A protein surface crowded with lysines and arginines poses an awkward chemical problem. Those side chains are long, mobile and comfortable in water, so a binder has to offer them something that competes with the solvent, while also fitting the greasy patches between them. The bacterial large ribosomal subunit protein bL17 presents just such a surface, across several helices and a loop near its N-terminus.

The target sequence is: MRHRKNVLKLGRTPSHRRALLANLAAALIIYKKIKTTTVKAKALRSFIERLITKARRGDLHSRKIILKYIPRKDVVRELVDEIAPKYADRPGGYTRITKIGQRRSDAADMALIELVGFEGVYKKRKEKSEKDRKKRKEKKEKEMKEAEKHAEETQLSEVEKSEKEKKE

The starting design, an 85-residue minibinder with three helices, is: GALEKAIALVNEFMGVLEFFARFLIDDPEPMSDATVEGKIRGLANIYREAFQEKKIEVDKDDFNEFVDEQVQMAIRERREKAAAQ

Backbone model:
Amino acid sequence: MRHRKNVLKLGRTPSHRRALLANLAAALIIYKKIKTTTVKAKALRSFIERLITKARRGDLHSRKIILKYIPRKDVVRELVDEIAPKYADRPGGYTRITKIGQRRSDAADMALIELVGFEGVYKKRKEKSEKDRKKRKEKKEKEMKEAEKHAEETQLSEVEKSEKEKKE
Amino acid sequence: GALEKAIALVNEFMGVLEFFARFLIDDPEPMSDATVEGKIRGLANIYREAFQEKKIEVDKDDFNEFVDEQVQMAIRERREKAAAQ
């Protein structure tokens, strides 16, 4: 006898305006090439291609709309001033998606999505990413030390509170 | 777990579709109602196919009602903006 799994329902809670597409678009604009799941890459393509079309206009109104949906001034500036002008003669097709197989950890279908015409730029981003990785490692070590110190203080405080609260 | 990942994908779908529908409402380019509907349903279909591929069972009526709500909201809001020009 076949046992059916529970059917998932969509919650009708108030809008969950998740920043997923905005964050993916920002990463694509910065790095020109990103790895993500195939589903996210396809969804991102729908959004980013429309976004680039707006950026090609280059006027203040288009910039304000873009900023509403990607609230990072540095990213919007790069999109409108550096990226979009390169597509002046191209009416669409600003991205390319290449399926790259499954991720080893969870077998997710992975894809590479990239901005057409910017292939050489990611060598420069690798060098910057290496510098940023070193900075993040130093920050992570500092945060871990602070977290360990805070956890010890919390444990000591809880022990002291329990000893003072003679419950019986 | 597999259930937690399935719930996460459903939540991702809802957030992504709501975000994209709102983005289309603010789009100043003239678009027919059919074009707006097609773009929203096209994005929804990406997730429908993903649910099928991953064998995630989603209530079909609930899915369709959510998508229809986003389509009708986007069309209505765009018409209102055009009328208020």

All the structures and binding effects described here come from computer prediction, and none from a laboratory test. Each variant is made from, and compared with, the parent sequence, meaning the best design up to that point.

We begin with E57K. The binder's E57 sits in the loop after helix 2, resting against target V7 and making a backbone-to-backbone hydrogen bond with target L8. Following this swap, the binder is predicted to bind about as strongly as before, and the parent stays. Lysine keeps both interactions. Reversing the charge probably matters little because the hydrogen bond needs only the main chain.

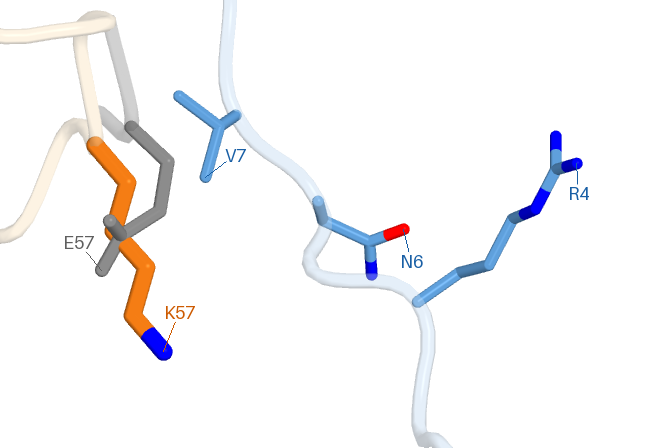
The E57K swap near target R4, N6 and V7, with the old side chain in gray, the new one in orange and target residues in blue. Each close-up shows one of several predicted models, with close polar atoms joined by dashes; the text goes by what most predictions agree on, which may be fewer bonds.

E18T changes a helix 1 residue that has no consistent partner on the target. With threonine in place, predicted binding stays level, so E18 remains. The threonine finds no partner either, which suggests that little is at stake here in this parent.

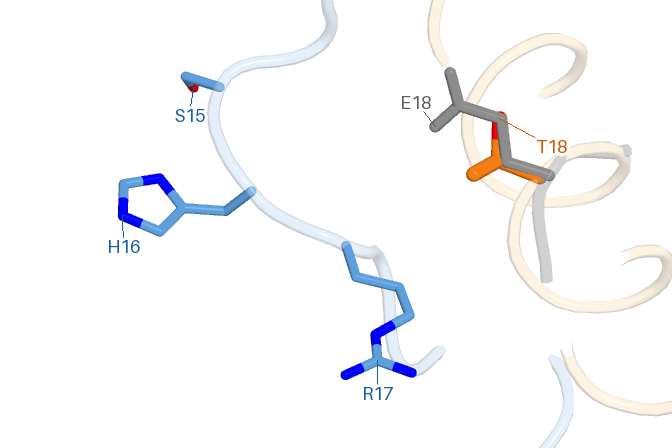
E18T, shown with target S15, H16 and R17.

The next variant pairs E57Y, at the loop position beside target V7 and L8, with E65A in helix 3, where the glutamate makes no steady contact. In terms of predicted binding, the pair is an improvement, and it becomes the parent. Y57 keeps the old contacts and A65 stays clear of the target, while the binder's E12 gains a salt bridge to target K40. Nothing at the swapped positions explains the gain, and neither swap can be credited alone.

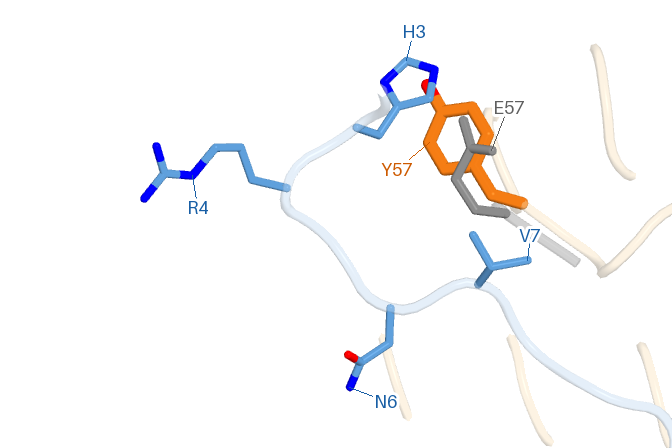
E57Y, shown with target H3, R4, N6 and V7.

F20Q replaces a helix 1 phenylalanine that lies against target S46 and F47. Predicted affinity is greatly diminished, and the swap is dropped. Glutamine only grazes those residues, and the bridge from binder E12 to target K40 disappears. A flexible, polar amide is probably a poor substitute for a broad nonpolar ring next to the target's own phenylalanine.

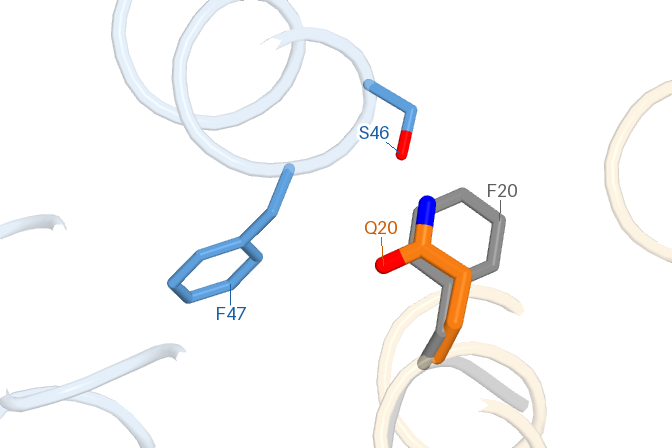
F20Q, shown with target S46 and F47.

E12R and D26G arrive together, both in helix 1. E12 touches target L20 and pairs with K40, while D26 forms a salt bridge with target K68 and both touches and hydrogen-bonds to Y69. Following these swaps, the binder is predicted to bind far more weakly, and the parent stands. The model cannot place the variant reliably, so its contacts are unknown. Losing acids that pair with lysines is a plausible cause, as is glycine's tendency to loosen a helix.

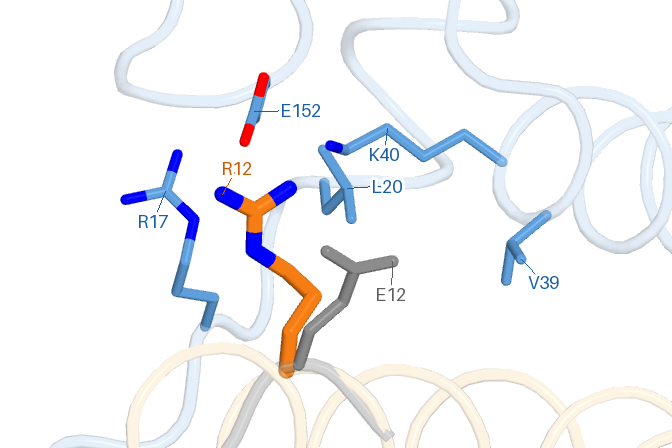
E12R, overlaid on the parent's pose, with target R17, L20, V39, K40 and E152.

A6Y and M14H also fall in helix 1. A6 only brushes target L8, whereas M14 nestles against target L10, G11 and H16. With both swaps in place, predicted binding falls sharply, and neither is kept. The new rings make no lasting contact, and the binder's I7 loses its hold on target L8. Methionine may mold to this loop in a way that histidine cannot, although the bulky tyrosine could also be responsible.

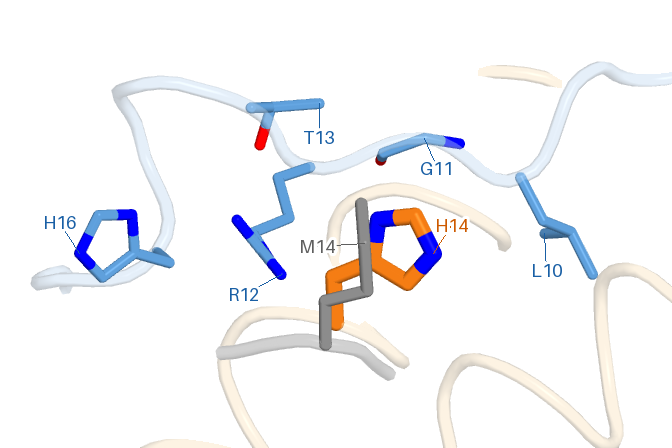
M14H, shown with target L10, G11, R12, T13 and H16.

Next come E12K, F20L and E69V. In the parent, E12 meets target L20 and K40, F20 meets target S46 and F47, and E69 in helix 3 forms a salt bridge with target R12. For predicted binding, the trio is a large step backward and is discarded. No dependable pose emerges. The variant gives up salt bridges, shrinks an aromatic side chain and puts a positive charge where target K40 had a partner, and any of these could contribute.

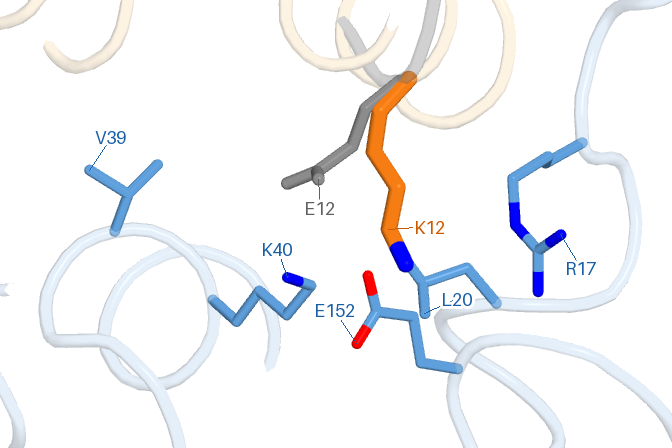
E12K, overlaid on the parent's pose, with target R17, L20, V39, K40 and E152.

F20A returns to the ring beside target S46 and F47, this time as a lone swap. Predicted affinity drops far below the parent's, so F20 stays. Alanine makes no steady contact, and the binder's E12 again loses target K40. Since a small nonpolar residue fares badly here, as polar glutamine does, the position seems to need both bulk and a hydrophobic surface.

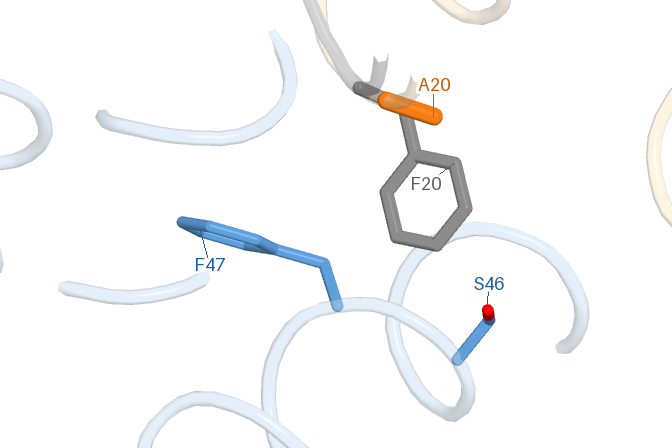
F20A, shown with target S46 and F47.

One position earlier, F19L alters a phenylalanine surrounded by target L21, A22, F47 and Y69. Following the swap, the binder is predicted to bind much more weakly, and the parent is unchanged. Leucine still reaches L21, F47 and Y69 but misses A22, and the bridge between binder E12 and target K40 is lost. Hydrophobicity alone appears insufficient: the larger, flatter ring probably fills this hollow better and helps seat the whole helix.

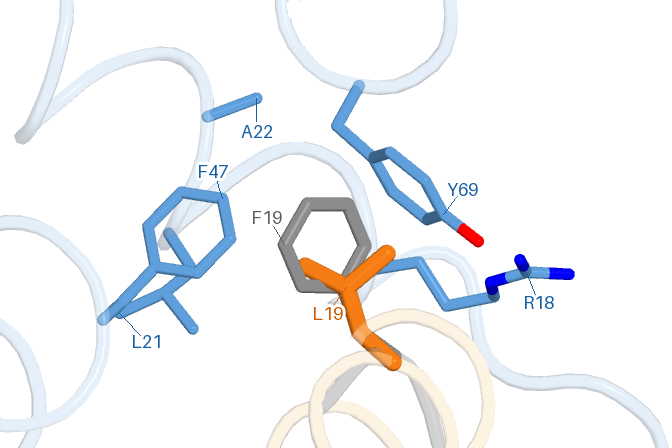
F19L, shown with target R18, L21, A22, F47 and Y69.

In helix 2, I46V trims a side chain that leans on target K42. With valine in place, computed binding holds roughly steady, and the swap is not adopted. Valine still touches K42, and the binder's Y47 picks up a contact with target A43. The extra carbon of isoleucine seems dispensable, perhaps because its neighbor is a flexible lysine that can adjust.

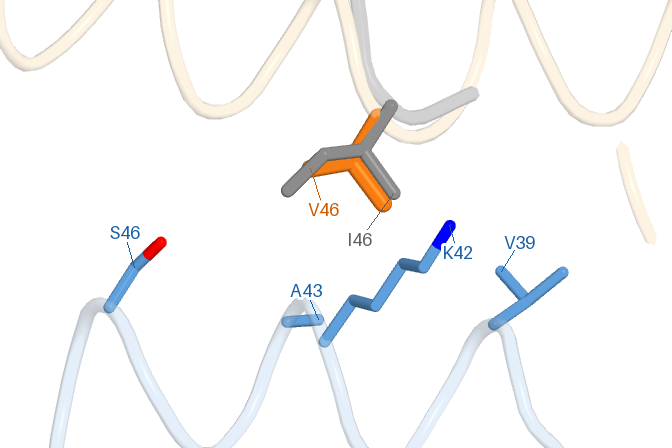
I46V, shown with target V39, K42, A43 and S46.

A8D changes a helix 1 alanine with no regular target contact. In terms of predicted binding, it improves on the parent and is carried forward. The aspartate forms a salt bridge with target R17. As the only swap in the variant, it earns the credit, most likely by supplying a complementary charge without sacrificing an existing interaction.

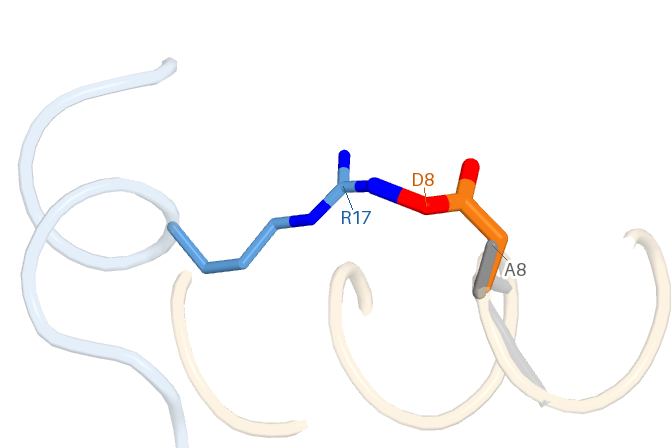
A8D, shown with target R17.

Another variant combines R22V, F23V and F66R. R22 touches target Y69 and shares a hydrogen bond with it that involves the backbone. F23 sits among target F47, R50, L51, K54 and Y69, and F66 in helix 3 covers target L10. Predicted affinity is severely reduced, and the parent is retained. The model finds no convincing placement. Removing aromatic rings from separate parts of the interface is a likely problem, and valine is a poor helix former, but the effects cannot be separated.

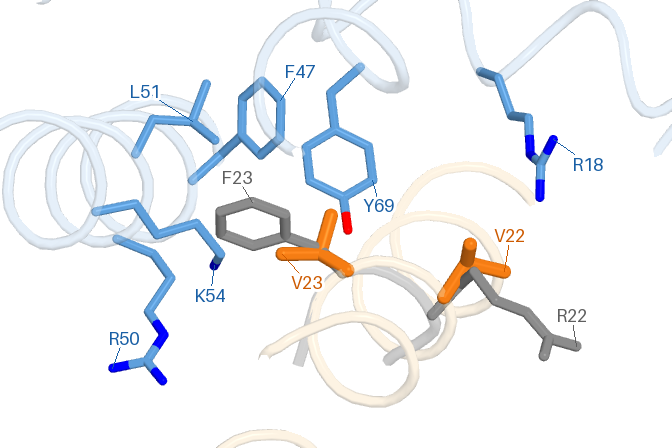
F23V and R22V, shown with target R18, F47, R50, L51, K54 and Y69.

D8N is then tried with F19L, altering the binder's partner for target R17 and its ring amid target L21, A22, F47 and Y69. Following these swaps, modelled binding is far weaker, and both are set aside. Neutral asparagine does not hold R17, leucine keeps only L21 and Y69, and binder E12 parts from target K40. F19L causes a large predicted loss by itself, so the cost of D8N is uncertain.

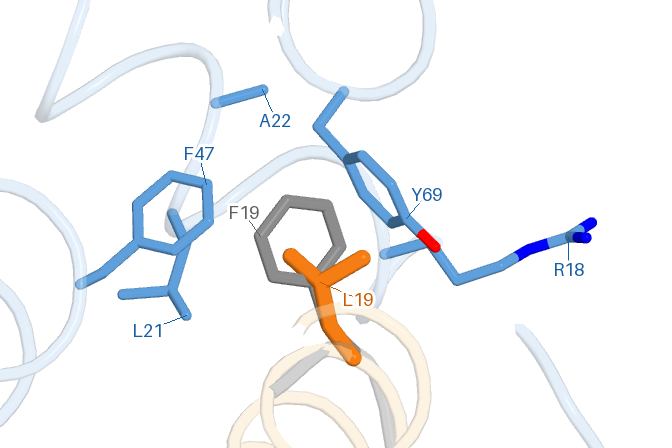
F19L, shown with target R18, L21, A22, F47 and Y69.

N11E, G15Y and D26E run along helix 1. N11 lightly touches target T13 and R17, G15 skims target R17 and R18, and D26 engages target K68 and Y69. With these in place, predicted binding falls steeply, and the parent stays. Yet E11 bridges to R17, Y15 lies against target R17, R18 and L20, and E26 keeps the K68 bridge. What goes missing is the hydrogen bond from position 26 to Y69, along with binder F19's contact with target A22. One possibility is that the larger side chains nudge the helix out of its best fit.

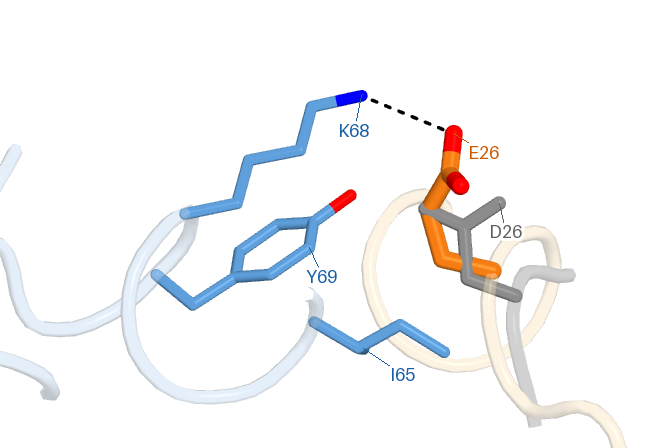
D26E, shown with target I65, K68 and Y69.

P28D, E29D and Y57L all change loops. After helix 1, P28 rests on target H61 and I65, and E29 pairs with target R50. Farther along, Y57 makes the backbone hydrogen bond to target L8. In predicted binding, this variant is a step up and becomes the parent. D28 keeps the proline's contacts and adds salt bridges to target K54 and R57, while D29 bridges to target R50, K54 and R57. L57 preserves the backbone bond and touches target V7. Elsewhere, binder F23 loses contact with target K54, but binder K39 no longer sits close to the like-charged target R50. An acidic loop facing a basic cluster is the likeliest explanation, though no swap is tested alone.

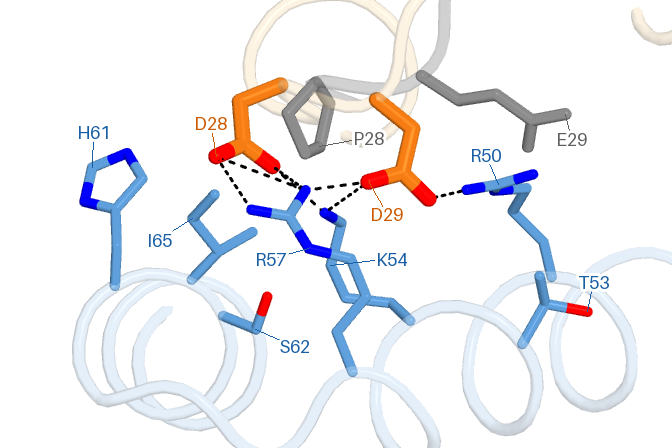
P28D and E29D, shown with target R50, T53, K54, R57, H61, S62 and I65.

N11T, R22L and I46E come as a set. N11 just reaches target R17, R22 has its backbone-mediated hydrogen bond with target Y69, and I46 leans on target K42. Predicted affinity is much lower than the parent's, and the set is dropped. Locally, little looks amiss: T11 touches R17, L22 keeps the hydrogen bond and E46 gains a salt bridge to K42. However, binder E18 loses a bridge to target R18 that is present in this parent, and binder D28 slips off target I65. These contacts do not clearly explain so large a loss.

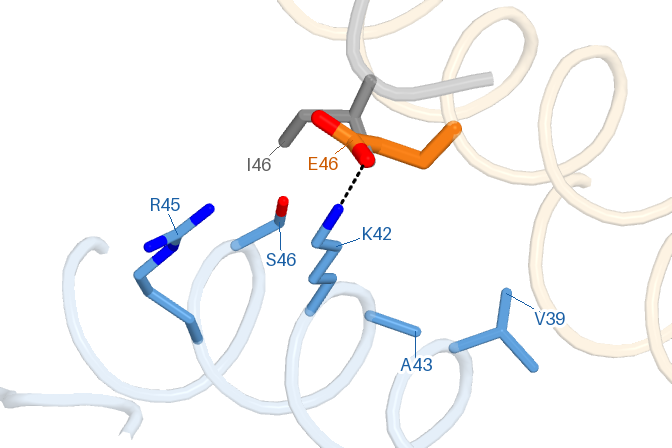
I46E, shown with target V39, K42, A43, R45 and S46.

E12Y is combined with L57I and D59K. E12 contacts target L20 and K40, while L57 and D59 both hydrogen-bond through their backbones to target L8. L57 also touches target V7, and D59 pairs with target K9. Following these swaps, the binder is predicted to bind far more weakly, and the parent stands. Y12 lies against target R17 and L20 but gives up K40. I57 and K59 only skim the target loop, with the backbone bonds and the K9 bridge gone. Repulsion between the lysines, or isoleucine's branching close to the backbone, may pry the loops apart.

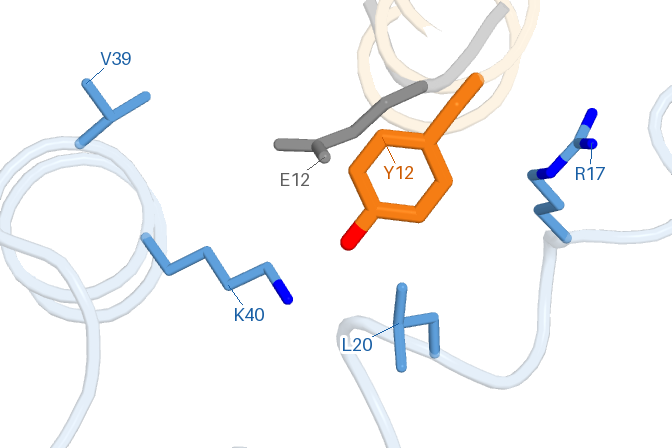
E12Y, shown with target R17, L20, V39 and K40.

The best design overall carries A8D, P28D, E29D, E57L and E65A. It is predicted to bind far better than the starting design, and the model is confident of its interface.

Its sequence is: GALEKAIDLVNEFMGVLEFFARFLIDDDDPMSDATVEGKIRGLANIYREAFQEKKILVDKDDFNAFVDEQVQMAIRERREKAAAQ

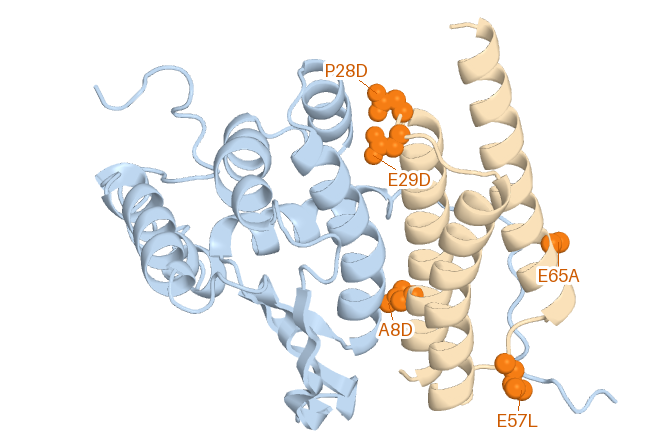
The whole final complex, with the target in pale blue, the binder in pale orange and the side chains that differ from the start as orange spheres.

For this target, the predictions favor an aromatic core on helix 1. The binder's F19 fills the hollow formed by target L21, A22, F47 and Y69, and F20 covers target S46 and F47. Every smaller or more polar replacement tried alone at these positions brings a large predicted loss. Binder F23 extends the core toward target R50 and L51, while M14 and F66 cover target L10. These look worth keeping, although they change only in combination with other swaps.

Around that core, the predictions favor well-placed acids: binder D8 for target R17, E12 for K40, D26 for K68, D59 for K9, and the D27 to D29 loop for the cluster of R50, K54 and R57. The evidence is cleanest for D8. Binder positions 57 and 59 also pair their backbones with target L8, and position 57 maintains that bond as glutamate, lysine, tyrosine or leucine. Position 46 tolerates valine.

The things to avoid are shrinking the core rings, putting positive charges opposite the target's lysines, and disturbing the backbone pairing. Nor is a new salt bridge enough to justify a variant, since the predictions favor added acids here when the existing fit largely survives.